The target is a DNA-binding PadR family transcriptional regulator from Pseudomonadota.

Target sequence: MPTMLTKRLKALTDDGLLEKRLYSERPPREEYVLTEAGRDFLPVLMMIGAWAHRHCDGELARYVDVETGSEIEPIAIDAVTGAKLGTRAMRLSAGQERDSGDQ

Starting minibinder sequence: SNEETLRKARYAAKTVLKAYALILKLISKIEDEELRKEMRKAAKKIFTIDGDMVLYLAYQMNDPDALEDLDEILKEFVKKLEEISNQ

Predicted starting complex, target first:
Amino acid sequence: MPTMLTKRLKALTDDGLLEKRLYSERPPREEYVLTEAGRDFLPVLMMIGAWAHRHCDGELARYVDVETGSEIEPIAIDAVTGAKLGTRAMRLSAGQERDSGDQ
Amino acid sequence: SNEETLRKARYAAKTVLKAYALILKLISKIEDEELRKEMRKAAKKIFTIDGDMVLYLAYQMNDPDALEDLDEILKEFVKKLEEISNQ
Repeated sequence: MPTMLTKRLKALTDDGLLEKRLYSERPPREEYVLTEAGRDFLPVLMMIGAWAHRHCDGELARYVDVETGSEIEPIAIDAVTGAKLGTRAMRLSAGQERDSGDQ
Repeated sequence: SNEETLRKARYAAKTVLKAYALILKLISKIEDEELRKEMRKAAKKIFTIDGDMVLYLAYQMNDPDALEDLDEILKEFVKKLEEISNQ
């Protein structure tokens, strides 16, 4: 396997997005497979691609559903409100507000 | 085919780089220097992973005979990502 591919697959593994899985014991053979975190990153990839497709010039990559043959049009929804993300007012949260001694 | 998979990998890598460049342009408008610095760090990490994952997907779909070509696409991606990061 080429050196750069090996390095980057290892980096994804170290970040927890891939794992090595032994699929043969005789002889021992391994492959890289997505972890749950890796699979969860796929929608992030698709949303970045869709955003780039709308806002960047030029011919850009698309994702196609294999069964329908249609381009995938990803959307992101707030699980609490059911609203498309970016359509409701929002603010950043401190997230770190202390409840003991801080109020 | 190998040629089609390589073509898709090149397009996907280019898409990641264009999106990264645009995100950094938007981050440059953040007035808080410390927040801007942290946002650039996060963006670089996310888009590095993005490109690596795109190439992993191509690697999974490709013939072993195309691995050297995928390695070249990945090398160019890494080089360009660093160039954009240093703008």

All structures and binding changes described here are computed, not measured, and reflect how a structure prediction model rates each variant's interface.

## Candidate 1: D50→A

The edit D50→A, in the binder's second helix, is predicted to improve binding. The aspartate lies against target L45, whereas the alanine meets target F41. Elsewhere, binder L26 and L57 gain contacts with target W51 and L42, respectively. The likely benefit is the removal of a charge from a hydrophobic surface. This candidate becomes the current lead.

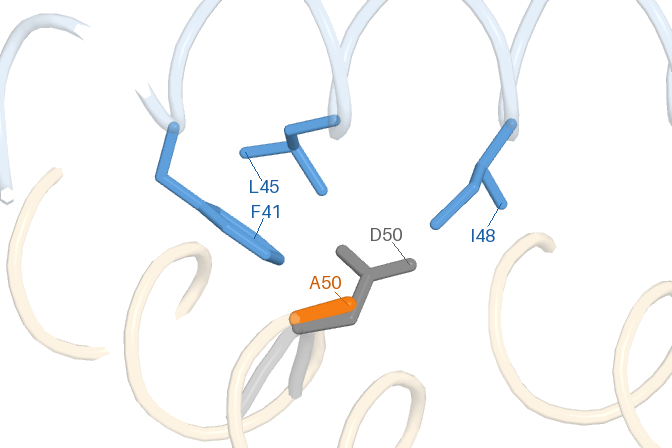
D50→A beside target F41, L45 and I48, with the old side chain in gray, the new one in orange and target residues in blue. Dashes in these pictures mark polar contacts in a single prediction; a bond that most other predictions lack is treated as absent in the text.

## Candidate 2: Y56→M/V78→M

Together, Y56→M/V78→M in the second and third helices are predicted to impair binding, and neither is kept. Methionine at 56 still lies among the target's leucines but loses the tyrosine's contact and backbone hydrogen bond with target Y32. Binder M78 reaches target R8. The lost bond is a plausible cause, though the edits are not tested apart.

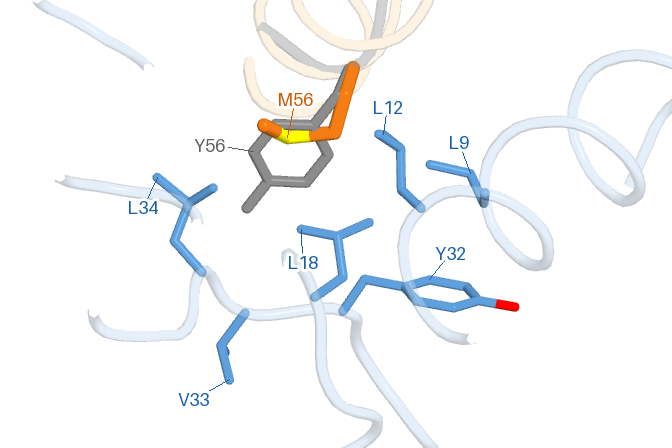
Y56→M among target L9, L12, L18, Y32 and L34.

## Candidate 3: Y11→L

In the first helix, Y11→L is predicted to improve binding and joins the current lead. The tyrosine hydrogen-bonds to target E59 and touches A61. Leucine gives up that bond and lies along target E59, L60 and A61, while binder R7 gains a salt bridge to E59. An aliphatic side chain may fit this loop better than a ring.

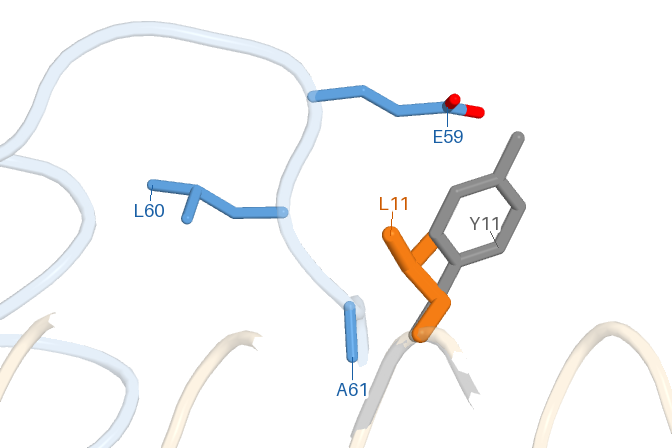
Y11→L beside target E59, L60 and A61.

## Candidate 4: M53→L

Predicted binding is essentially unchanged by M53→L in the second helix, so methionine stays. Leucine retains target L12 and F41 but no longer reaches L34, and binder A50 parts from F41. Either hydrophobic side chain seems adequate here.

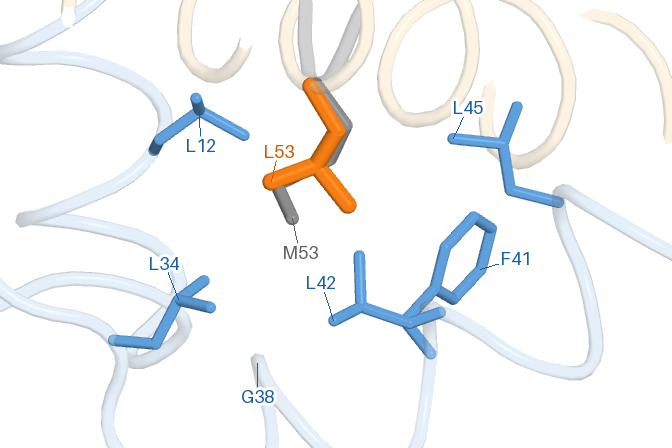
M53→L among target L12, L34, F41, L42 and L45.

## Candidate 5: A19→Y/A50→M

The pair A19→Y/A50→M, in the first and second helices, is predicted to impair binding severely and is dropped. Position 19 trades target W51 for I48, G49 and A52, while binder M50 spreads across target F41, L45 and I48. The first helix also loses contacts with target C56, H55 and W51. Added bulk near target I48 may push that helix away, though neither edit can be blamed alone.

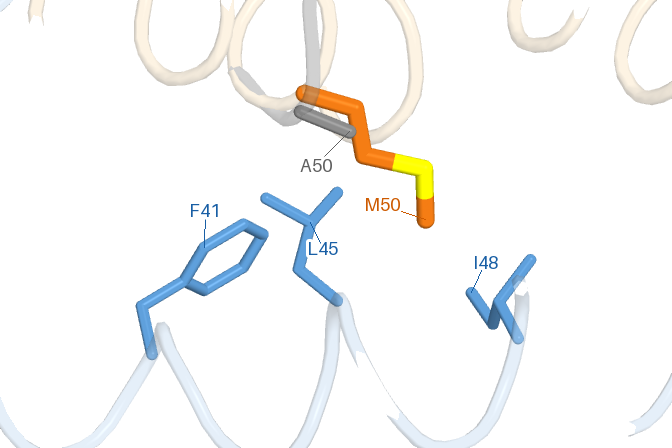
A50→M beside target F41, L45 and I48.

## Candidate 6: T15→Q

T15→Q, in the first helix, is predicted to impair binding, and threonine is retained. Both residues touch target L60, but glutamine hydrogen-bonds to the backbone of target G49 instead of A61 and also meets A52. The short threonine is probably better placed to hold the target's loop.

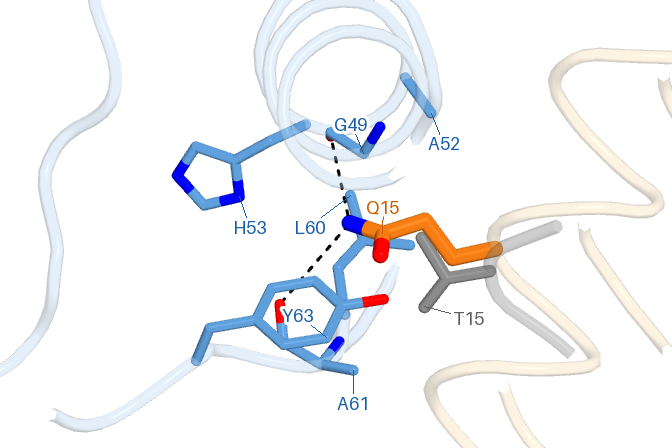
T15→Q with target G49, A52, L60 and A61.

## Candidate 7: K45→H

With K45→H in the second helix, predicted binding holds steady and the current lead stands. The lysine's salt bridge to target D15 gives way to a glancing contact, which suggests that this ion pair contributes little.

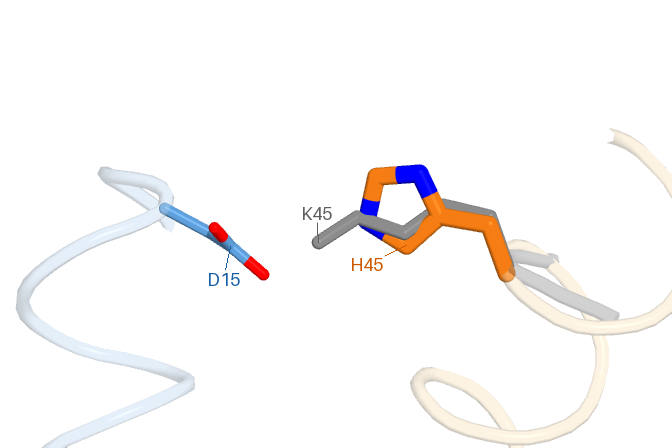
K45→H opposite target D15.

## Candidate 8: L74→D

The third-helix edit L74→D is predicted to impair binding and is set aside. Leucine touches target M4, L5 and R8. Aspartate loses L5 and forms a salt bridge with R8, but binder D52 loses its own bridge to that arginine. The edit appears merely to exchange ion pairs while placing a charge beside nonpolar residues.

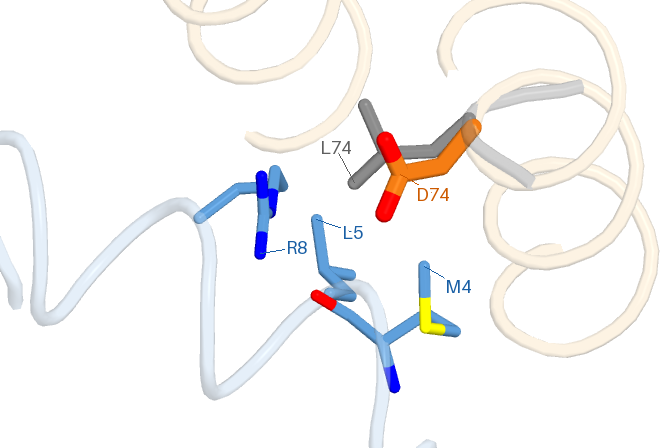
L74→D beside target M4, L5 and R8.

## Candidate 9: L11→F/Y59→I

Combining L11→F/Y59→I, in the first and second helices, is predicted to impair binding, so the current lead is unchanged. Phenylalanine loses the leucine's contact with target L60, and position 59 shifts from target M1 to L5 while keeping L9. Tyrosine at 11 also misses L60, so rings may suit this site poorly, but the second edit could share the cost.

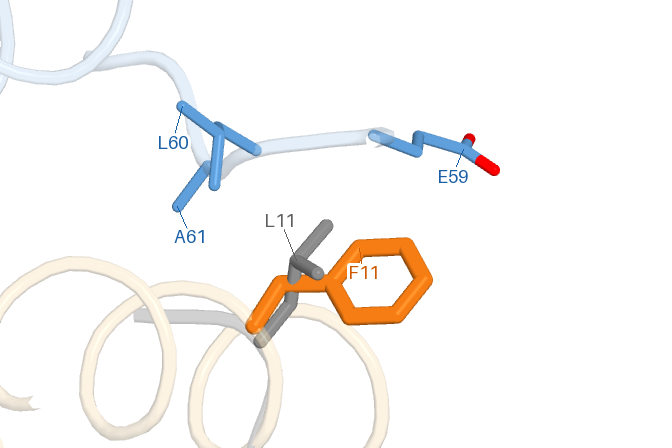
L11→F beside target E59, L60 and A61.

## Candidate 10: V54→I

V54→I, in the second helix, makes no appreciable difference to predicted binding and is not adopted. Both side chains rest against target L45, and the extra carbon finds no new partner.

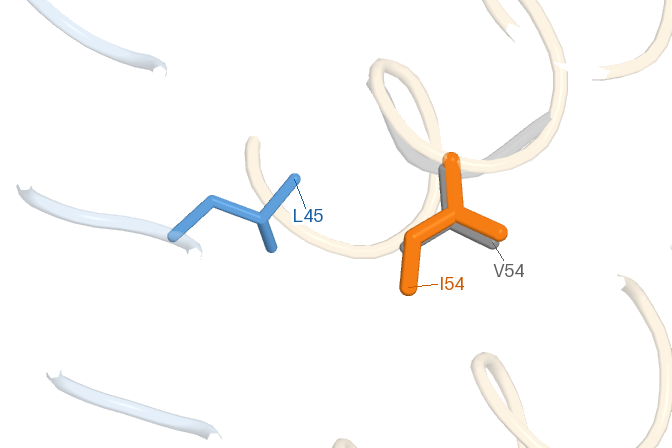
V54→I next to target L45.

## Candidate 11: I23→A/L74→A

The edits I23→A/L74→A, in the first and third helices, are predicted to improve binding, and both enter the current lead. Position 23 still touches target W51, while position 74 keeps target M4 and releases L5 and R8. Binder L55 and V78 now meet R8, and binder M53 reaches target L42. Smaller side chains may let their neighbors settle closer, although the share of each edit is unresolved.

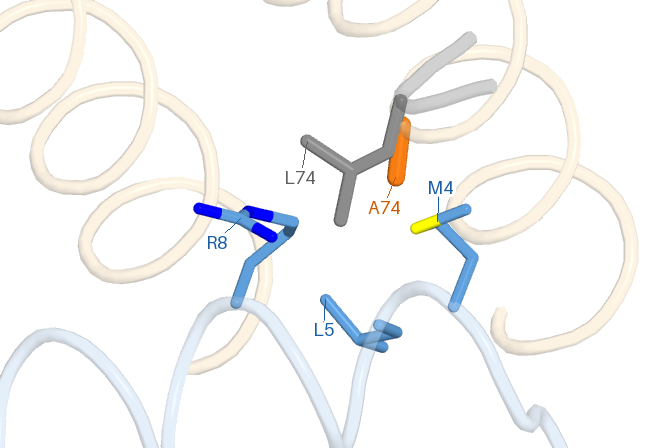
L74→A beside target M4, L5 and R8.

## Candidate 12: K75→I

Predicted binding stays about level with K75→I in the third helix, and lysine remains. Either residue touches target M4, so the lysine's hydrocarbon stem may be all that this contact needs.

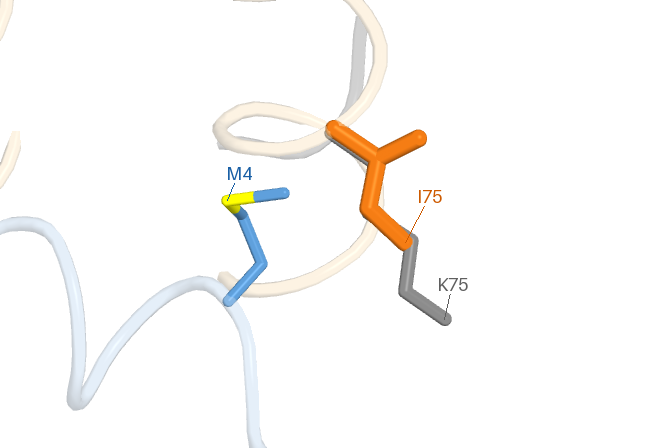
K75→I next to target M4.

## Candidate 13: D71→N/K75→E

The third-helix pair D71→N/K75→E leaves predicted binding much the same and is not carried forward. Asparagine preserves the aspartate's hydrogen bonds to the backbone of target M4 and L5, and glutamate still touches M4. Neither position shows a clear need for its original charge.

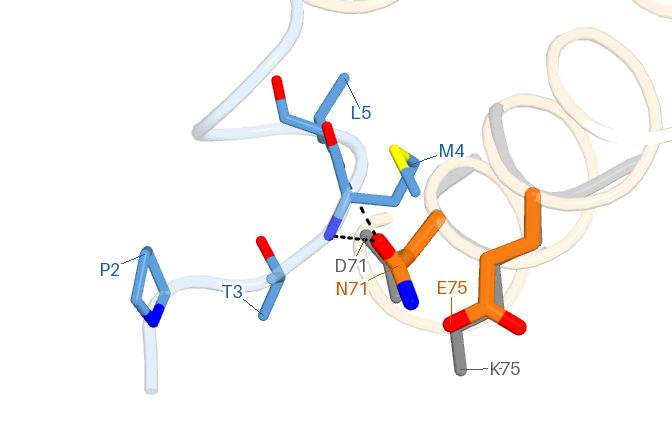
D71→N/K75→E beside target P2, T3, M4 and L5.

## Candidate 14: A23→L

A23→L, in the first helix, is predicted to have little effect on binding, and alanine stays. Both residues contact target W51. This tolerance of bulk at 23 hints that the gain in candidate 11 owes more to position 74, though leucine is not the original isoleucine.

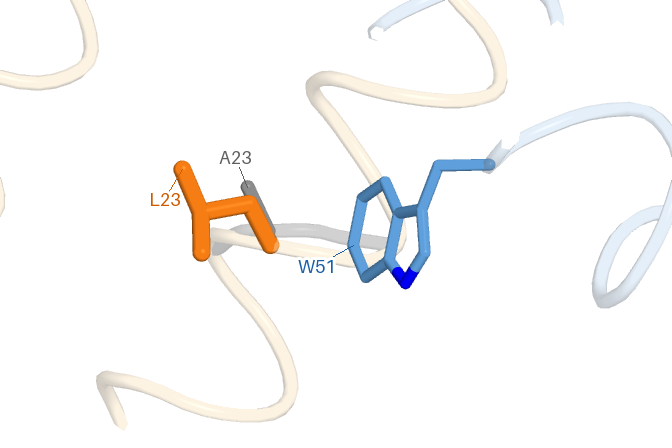
A23→L next to target W51.

## Candidate 15: L55→Q/A74→Y

In the second and third helices, L55→Q/A74→Y is predicted to impair binding greatly and is rejected. Position 55 leaves target R8 for L5, while the tyrosine keeps target M4 and hydrogen-bonds to R8. Binder V78 loses R8, and binder L70 loses L5. Bulk and polarity together probably disturb the fit around the arginine more than the new bond can repay.

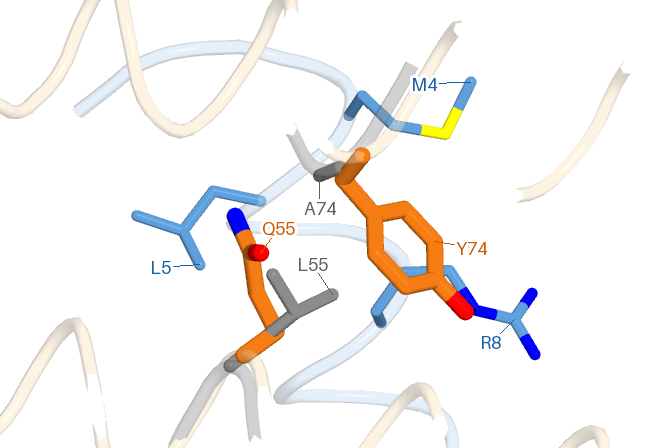
L55→Q/A74→Y around target M4, L5 and R8.

## Candidate 16: D52→W/Y56→T

D52→W/Y56→T, both in the second helix, are predicted to impair binding sharply, and neither is retained. Tryptophan forfeits the salt bridge to target R8, and threonine loses target L34 and Y32, including the backbone hydrogen bond. Binder Q60 bonds to that backbone instead, apparently without making up the loss. Either edit could be responsible, but the result agrees with candidate 2 in favoring tyrosine at 56.

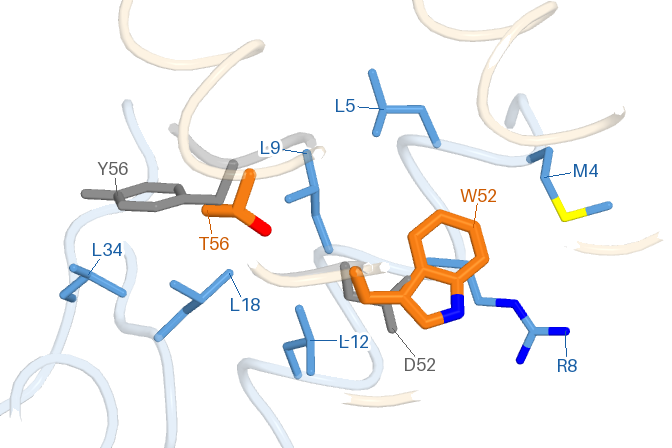
D52→W/Y56→T among target M4, L5, R8, L9, L12, L18 and L34.

## Candidate 17: F47→A

The second-helix edit F47→A scarcely alters predicted binding, and the current lead is kept. Phenylalanine touches target I48, whereas alanine has no consistent partner. The ring's contact therefore seems dispensable.

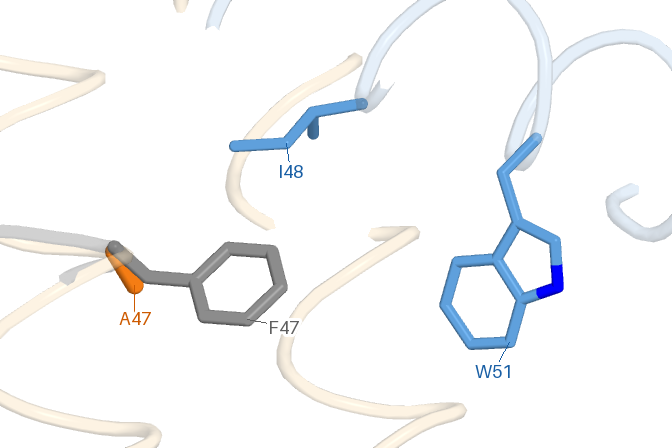
F47→A near target I48 and W51.

## Candidate 18: D71→V

Binding is predicted to be about the same with D71→V in the third helix, so aspartate remains. Valine touches only target T3, giving up P2 and the backbone hydrogen bonds to M4 and L5. The contacts do not explain why this costs so little.

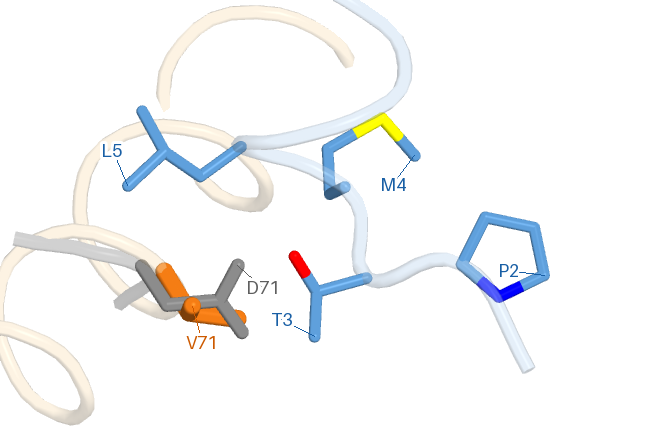
D71→V beside target P2, T3, M4 and L5.

## The resulting design

The best design overall is candidate 11, which carries Y11→L/I23→A/D50→A/L74→A. It is predicted to bind far better than the starting design, and its interface is modelled with confidence.

Final sequence: SNEETLRKARLAAKTVLKAYALALKLISKIEDEELRKEMRKAAKKIFTIAGDMVLYLAYQMNDPDALEDLDEIAKEFVKKLEEISNQ

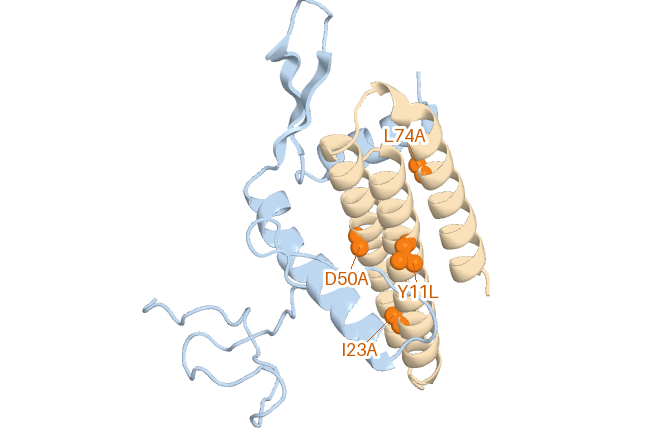
The whole final complex, with the target in pale blue, the binder in pale orange and the side chains that differ from the start as orange spheres.

## What this target wants from a binder

The predictions favor a largely hydrophobic second helix, with alanine at 50 facing target F41 and methionine or leucine at 53 against target L12 and F41. Paired edits also support, less directly, tyrosine at 56 to bond with the backbone of target Y32. Around target M4 and R8, the favored arrangement combines aspartate at 52, leucine at 55 and a small residue at 74.

On the first helix, leucine at 11 and threonine at 15 best suit the target loop from E59 to A61, and position 19 probably needs to stay small beside target W51. Binder positions 23, 45, 47, 54, 71 and 75 tolerate the substitutions tried.

The predictions disfavor aspartate at 50 or 74, aromatic rings at 11, added bulk at 19 and 50 together, and glutamine at 55 combined with tyrosine at 74. A new hydrogen bond or salt bridge is no assurance of better predicted binding when it displaces existing contacts.